Tuning a nanobody against Hypoxic response protein 1

The target, archaeal Hypoxic response protein 1: MQSVKISEVMTKKVLTVDPATSLGETARKMYENRIGCLVVVEENRCVGIITERDFVRLFYQRIDPDSRVGEYMTKPAVTVSEDASVNEARNIMETHSIRHLPVVDRRGSLVGVVSIRDIFERVITLI

The starting nanobody, numbered sequentially along its chain: QVQLVESGGGLVQPGRSLRLSCAASGYDSSFFTQAWYRQAPGKQRELVASINSDGITNYADSVKGRFTISRDNGKNTVYLQMNSLKPEDTAVYYCNVKLVDYWGQGTQVTVSS

Predicted complex (target, then binder):
């Protein structure tokens, strides 16, 4: 279990937006692709993350959907190395009370995304 | 298949004790934070106690000193020992895998004279 690397459970085809993308367009992309998390990228680097849970808050707060995602995303993004174990990623998620982590290489470039549910589902296949 | 099964609820008099069990199957419960929540009629669900993968526990102020969460890894089971029960503890008690939001069906605890 501790030897399972994040690279083995992460989603490698990460959908992204840039910080200038509107909240409305960001939400549309998440809805149409059935994803709960989008990583915000600038010049190949992860600069933030936005989730479905964030949009519940933004809707309650009546934030204009034409606003830029970069203004409302979680920043700086908490990330994890692609060489990290699932235990390390779970600890980070629990410490920060977050369900999604962008995965980066040694140069800080985005290579994937992992969720607590991805880790949970991998753990159940080991039984 | 992943399952969480709560048991041990019942009707008891104030001042008595109950022990709730959350039996997990289909996964290793010691890998994740397991929590007990409760929900009284007309109230929001509230955290009662949690135990993380390192065995560190956390409790709601309303139950500190009276309730104890523990884990038996050999049985893949998390317990909630509830001492000095009060009518205010009456609720359906649920266990879950925290952050993953996988929940059991709940067990009723009723404290009344």

All structures and binding effects described here were computed, and none was measured.

Round 1 introduced G26→K/Y102→L into the nanobody, and the pair scored above the starting design. In CDR1, the new lysine only grazed the target's I124 and I127, as the glycine had, while position 102 in CDR3 had no lasting contact as either residue. Some packing elsewhere was even lost, so the contacts do not explain the gain. Both mutations were kept, and this design became the reference, the best so far.

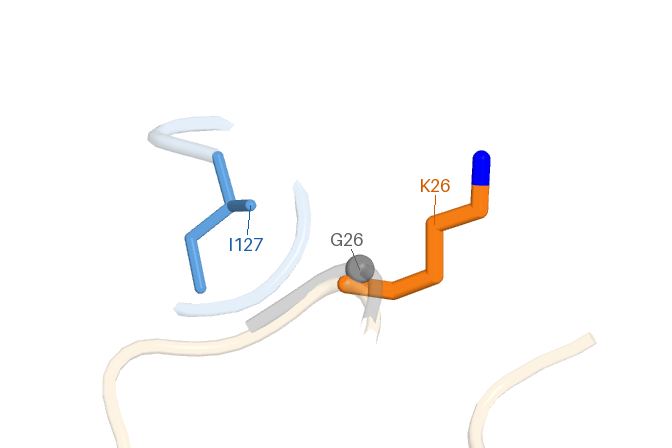
G26→K near target I127, with the old side chain in gray, the new one in orange and target residues in blue. Each close-up shows one of several predicted models, with close polar atoms joined by dashes; the text follows the consensus of the predictions, so the two can differ.

In round 2, F32→L/L99→F made the modelled interface deteriorate. Leucine at CDR1 position 32 met the same target residues as the phenylalanine: R90, I116 and F120. At CDR3 position 99, the aromatic ring gave up target M93 but reached S97, and the backbone hydrogen-bonded to target R99. A smaller side chain at 32 may have filled its space less well, or a bulkier one at 99 may have fitted awkwardly. Neither was kept.

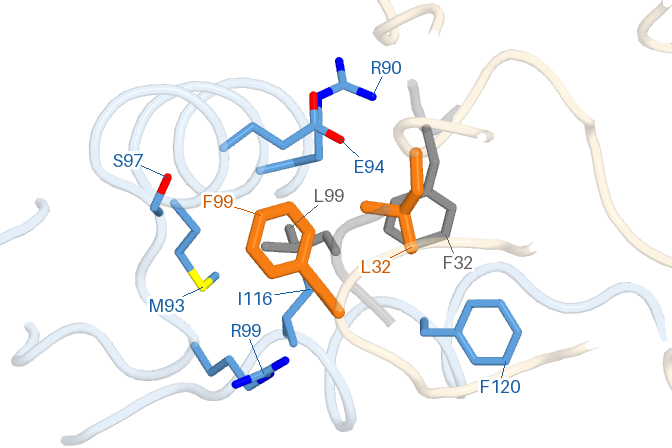
F32→L and L99→F among target R90, M93, E94, S97, R99, I116 and F120.

With S53→T/D101→T in round 3, predicted affinity fell. The CDR2 serine had hydrogen-bonded to target R90, whereas threonine, with its extra methyl group, only packed against it. In CDR3, T101 formed a hydrogen bond to target R99, which the aspartate had merely brushed. The trade may have been a poor one, though removing a negative charge near an arginine could also have mattered.

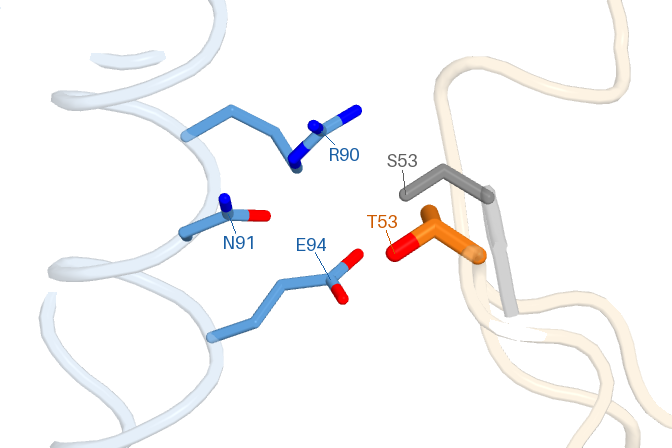
S53→T beside target R90, N91 and E94.

Round 4 tried L99→R/D101→N and scored far below the reference. The nanobody could no longer be placed reliably on the target. Its leucine had rested against target M93, E94 and I116, a partly greasy patch close to the target's own R99. Adding a positive charge there while removing a nearby negative one plausibly made the loop a poor electrostatic match.

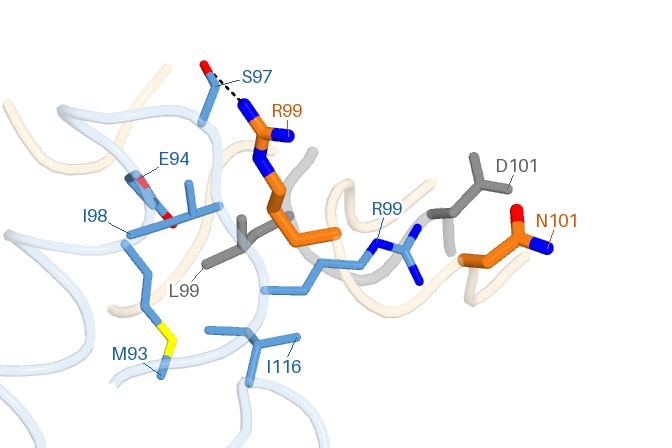
L99→R and D101→N with target M93, E94, S97, R99 and I116.

Round 5 brought Y27→K/S29→V, both in CDR1, and the modelled interface improved. The tyrosine had packed only on target F120. Lysine lay against target F120, I124 and L126, hydrogen-bonded to the backbone of F120 and E121, and formed a salt bridge with E121. Its long hydrocarbon stem and charged tip seem suited to a hydrophobic surface with an acidic edge. V29 just skimmed target F120, where serine had made no steady contact, and the backbone of the nanobody's K26 now bonded to that of target I127. Although the lysine made the more visible change, the gain belongs to the pair, and both entered the reference.

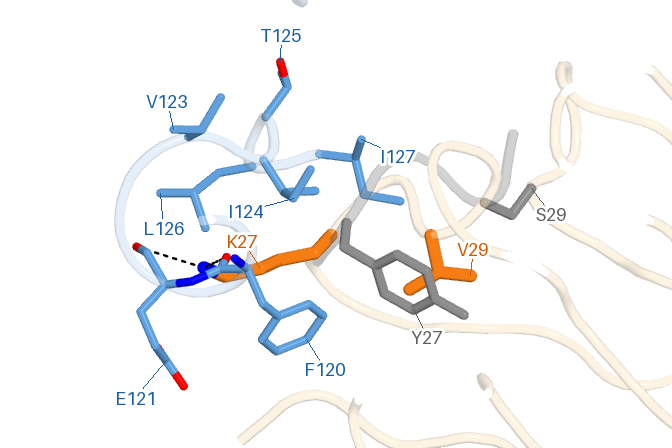
Y27→K and S29→V alongside target F120, E121, I124, L126 and I127.

Predicted affinity fell sharply in round 6 with F32→R/D101→S. The nanobody's F32 had been nestled among target R90, I116, F120 and I124, and the variant had no dependable pose. Arginine would bring a charge into a largely hydrophobic site, next to another arginine, which is a likely source of trouble. The weakly engaged D101 was lost too, so its part cannot be excluded.

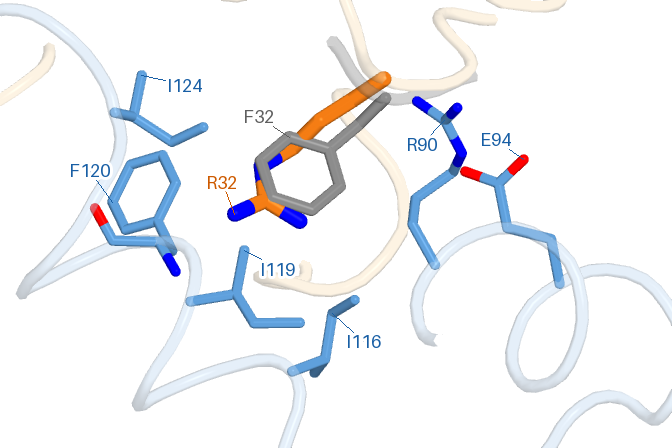
F32→R, laid onto the earlier design's pose, among target R90, I116, I119, F120 and I124.

The mutations of round 7, V29→W/V100→D, scored far below the reference, leaving no trustworthy arrangement of the complex. In CDR3, V100 had packed on target F120 while its backbone hydrogen-bonded to R117. Aspartate might seem a natural partner for that arginine, but the valine side chain faced an aromatic ring, where burying a charge is costly. Tryptophan may also have been too large for the marginal contact at 29.

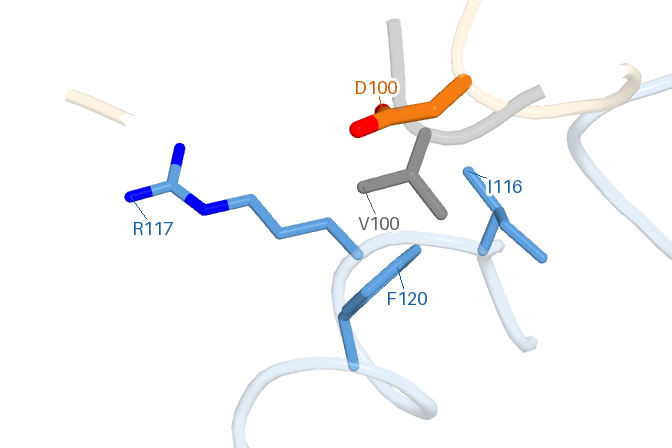
V100→D next to target I116, R117 and F120.

In round 8, F31→W/L99→P caused the modelled interface to deteriorate severely, and the binding pose became uncertain. F31 in CDR1 had been surrounded by target M1, V86, N87, R90, I119 and I124, with a backbone hydrogen bond to R90. Such a site may have little room for tryptophan. Proline, meanwhile, restricts the backbone and has no amide hydrogen, so it could have disturbed the bond between the nanobody's residue 99 and target R99.

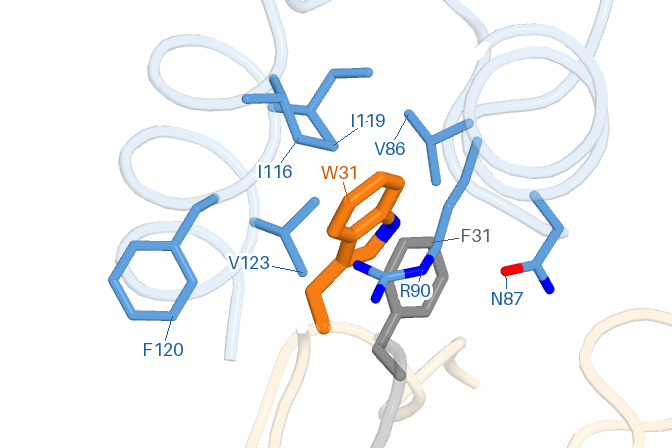
F31→W among target V86, N87, R90, I116, I119, F120 and V123.

T33→R/V100→F followed in round 9, and predicted affinity fell. The CDR1 threonine had held target E94 through both backbone and side chain. Arginine kept only the backbone bond and, despite its complementary charge, made no salt bridge. F100 packed on target I116 and F120 but lost valine's backbone bond to R117, and the nanobody's K27 let go of target E121. The larger side chains apparently cost more in polar contacts than they returned in packing.

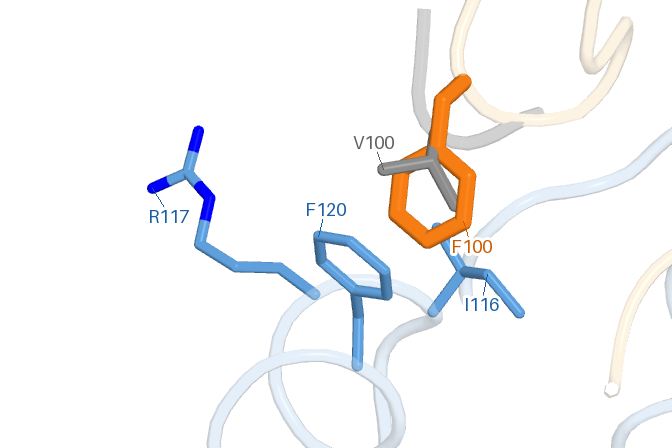
V100→F against target I116, R117 and F120.

Round 10 combined K27→Y/F31→H and scored far below the reference, with no pose that could be trusted. Restoring tyrosine removed the lysine that had reached target E121, while histidine put a smaller, more polar ring into the site around target V86 and I119. Earlier designs had docked with Y27, which points to histidine as the likelier cause, though neither mutation was tested alone.

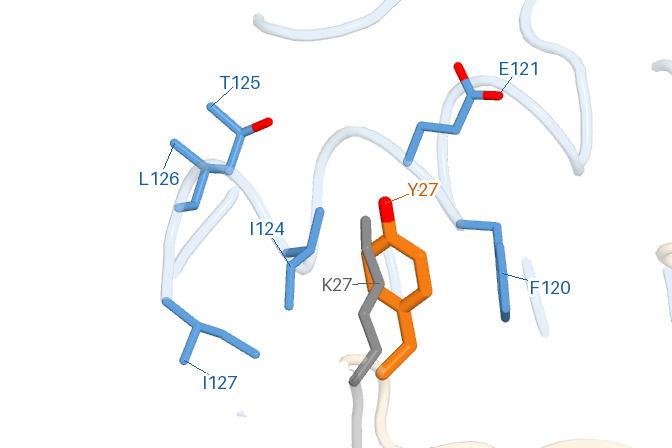
K27→Y near target F120, E121, I124, L126 and I127.

For K26→W/F31→T in round 11, the modelled interface deteriorated greatly. Threonine preserved the backbone bond to target R90 but lost all of the phenylalanine's packing. W26 settled on target F120, I124 and L126, and the neighbouring loop formed new backbone bonds to target T125 and I127, while the nanobody's K27 lost its salt bridge. These additions did not compensate, suggesting that filling the site at 31 matters more than extra contacts near the target's C-terminus.

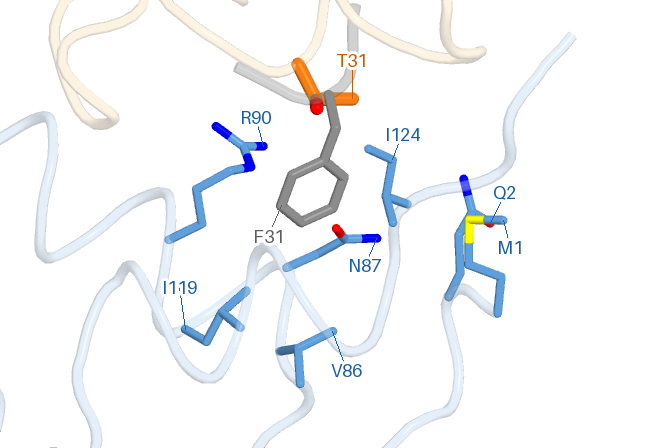
F31→T with target M1, V86, N87, R90, I119 and I124.

Round 12 tested D28→N/L99→I, and predicted affinity rose. The CDR1 aspartate had made a backbone-to-backbone bond with target T125. Asparagine instead packed on target M1 and V123 and hydrogen-bonded to the backbone of V123 and L126. Its neutral amide can donate hydrogen bonds as well as accept them, which may suit this exposed stretch of backbone. I99 kept the backbone bond to target R99 and the packing on I116, but left M93 and E94.

Elsewhere, the nanobody's V2 regained target I124 and its F31 regained V123, while K26 lost its backbone bond and K27 its salt bridge to E121. That salt bridge was evidently dispensable in this setting. Both mutations joined the reference.

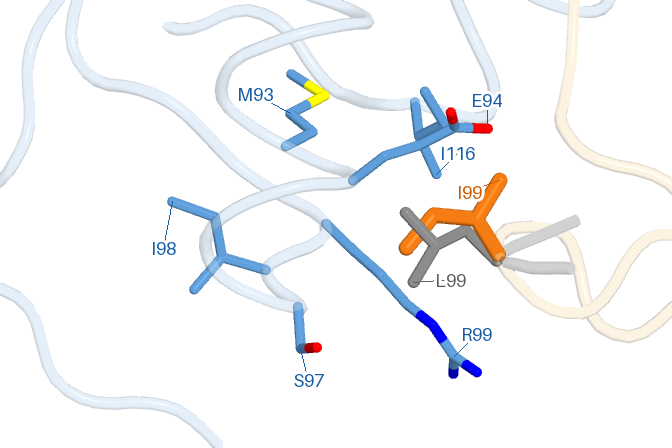
L99→I beside target M93, E94, S97, R99 and I116.

With N28→T/I99→E, round 13 scored far below the new reference and yielded no reliable pose. Threonine is shorter than asparagine and may have been unable to reach the backbone of target V123 and L126. Glutamate replaced a hydrophobic contact on target I116 with a negative charge near target E94. Along with the earlier arginine, this suggests that position 99 accepts neither charge well, although each came with another mutation.

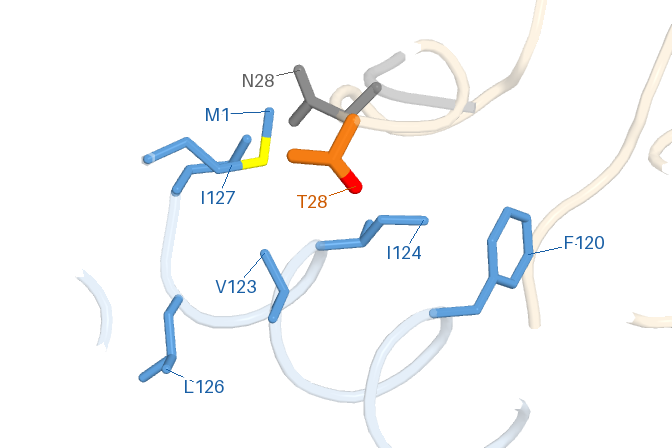
N28→T near target M1, V123, I124, L126 and I127.

The modelled interface deteriorated in round 14, under K26→W/V100→Q. Tryptophan packed on target F120 and I124, where lysine had only grazed I124, but the nanobody's V2 lost its own contact with that isoleucine. Glutamine still lay against target I116 and F120, yet the backbone bond to R117 disappeared, as it had with phenylalanine. Compact, branched valine may hold the loop in the shape that bond needs.

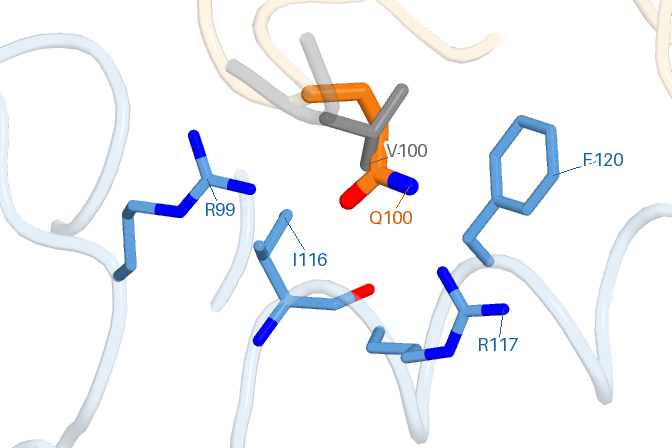
V100→Q with target R99, I116, R117 and F120.

Round 15 paired F32→Y/I99→P, and predicted affinity fell steeply, with no convincing placement of the nanobody. F32 had packed on target R90, I116, I119 and F120, where tyrosine's hydroxyl might be buried without a partner. Proline again threatened the backbone bond to target R99. Both variants carrying that proline fared very poorly, so this round says little about tyrosine itself.

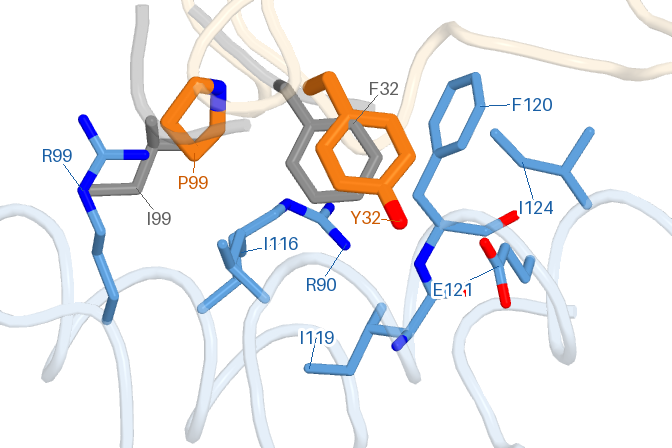
F32→Y and I99→P among target R90, R99, I116, I119 and F120.

In round 16, N28→F/F31→Y scored far below the reference, and the pose was again unresolved. Phenylalanine cannot make the side-chain hydrogen bonds that asparagine offered the target backbone, and tyrosine added a polar tip to the ring lying among target M1, V86, N87, R90 and V123. Either could have been responsible, but every variant that replaced the nanobody's F31 had now scored far lower.

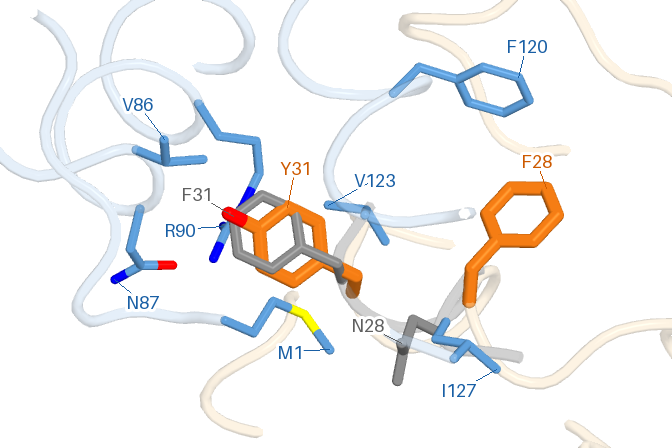
N28→F and F31→Y with target M1, V86, N87, R90, V123 and I127.

The best design overall came from round 12. It carried G26→K/Y27→K/D28→N/S29→V/L99→I/Y102→L, scored far above the starting nanobody and had a confidently predicted interface.

Its sequence: QVQLVESGGGLVQPGRSLRLSCAASKKNVSFFTQAWYRQAPGKQRELVASINSDGITNYADSVKGRFTISRDNGKNTVYLQMNSLKPEDTAVYYCNVKIVDLWGQGTQVTVSS

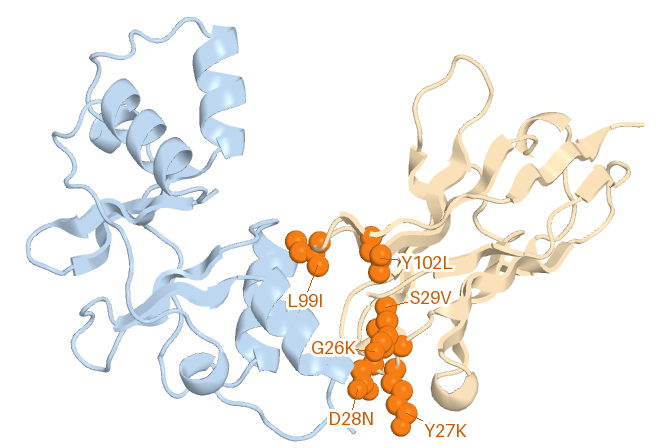
The final complex, with the target in pale blue, the nanobody in pale orange and side chains that differ from the start as orange spheres.

The predictions favor a binder that covers the target's helical surface around V86, R90, I116, I119, F120 and V123 with closely fitting hydrophobic side chains. On this nanobody, that means phenylalanine at 31 and 32, compact branched residues at 99 and 100, and framework V2 against target F120 and I124. Small polar residues suit the edges: N28 for the target backbone at V123 and L126, T33 for target E94 and S53 for target R90. Backbone hydrogen bonds from nanobody positions 31, 33, 99 and 100, to target R90, E94, R99 and R117 respectively, appear worth preserving.

Lysines at 26 and 27, valine at 29 and leucine at 102 came with gains, but had no clear role in the final interface. Since mutations always came in pairs, preferences at single positions remain inferences. The models argue against charges at nanobody positions 32, 99 and 100, proline at 99, any of the tested replacements for F31, and added bulk that gains packing at the expense of existing hydrogen bonds.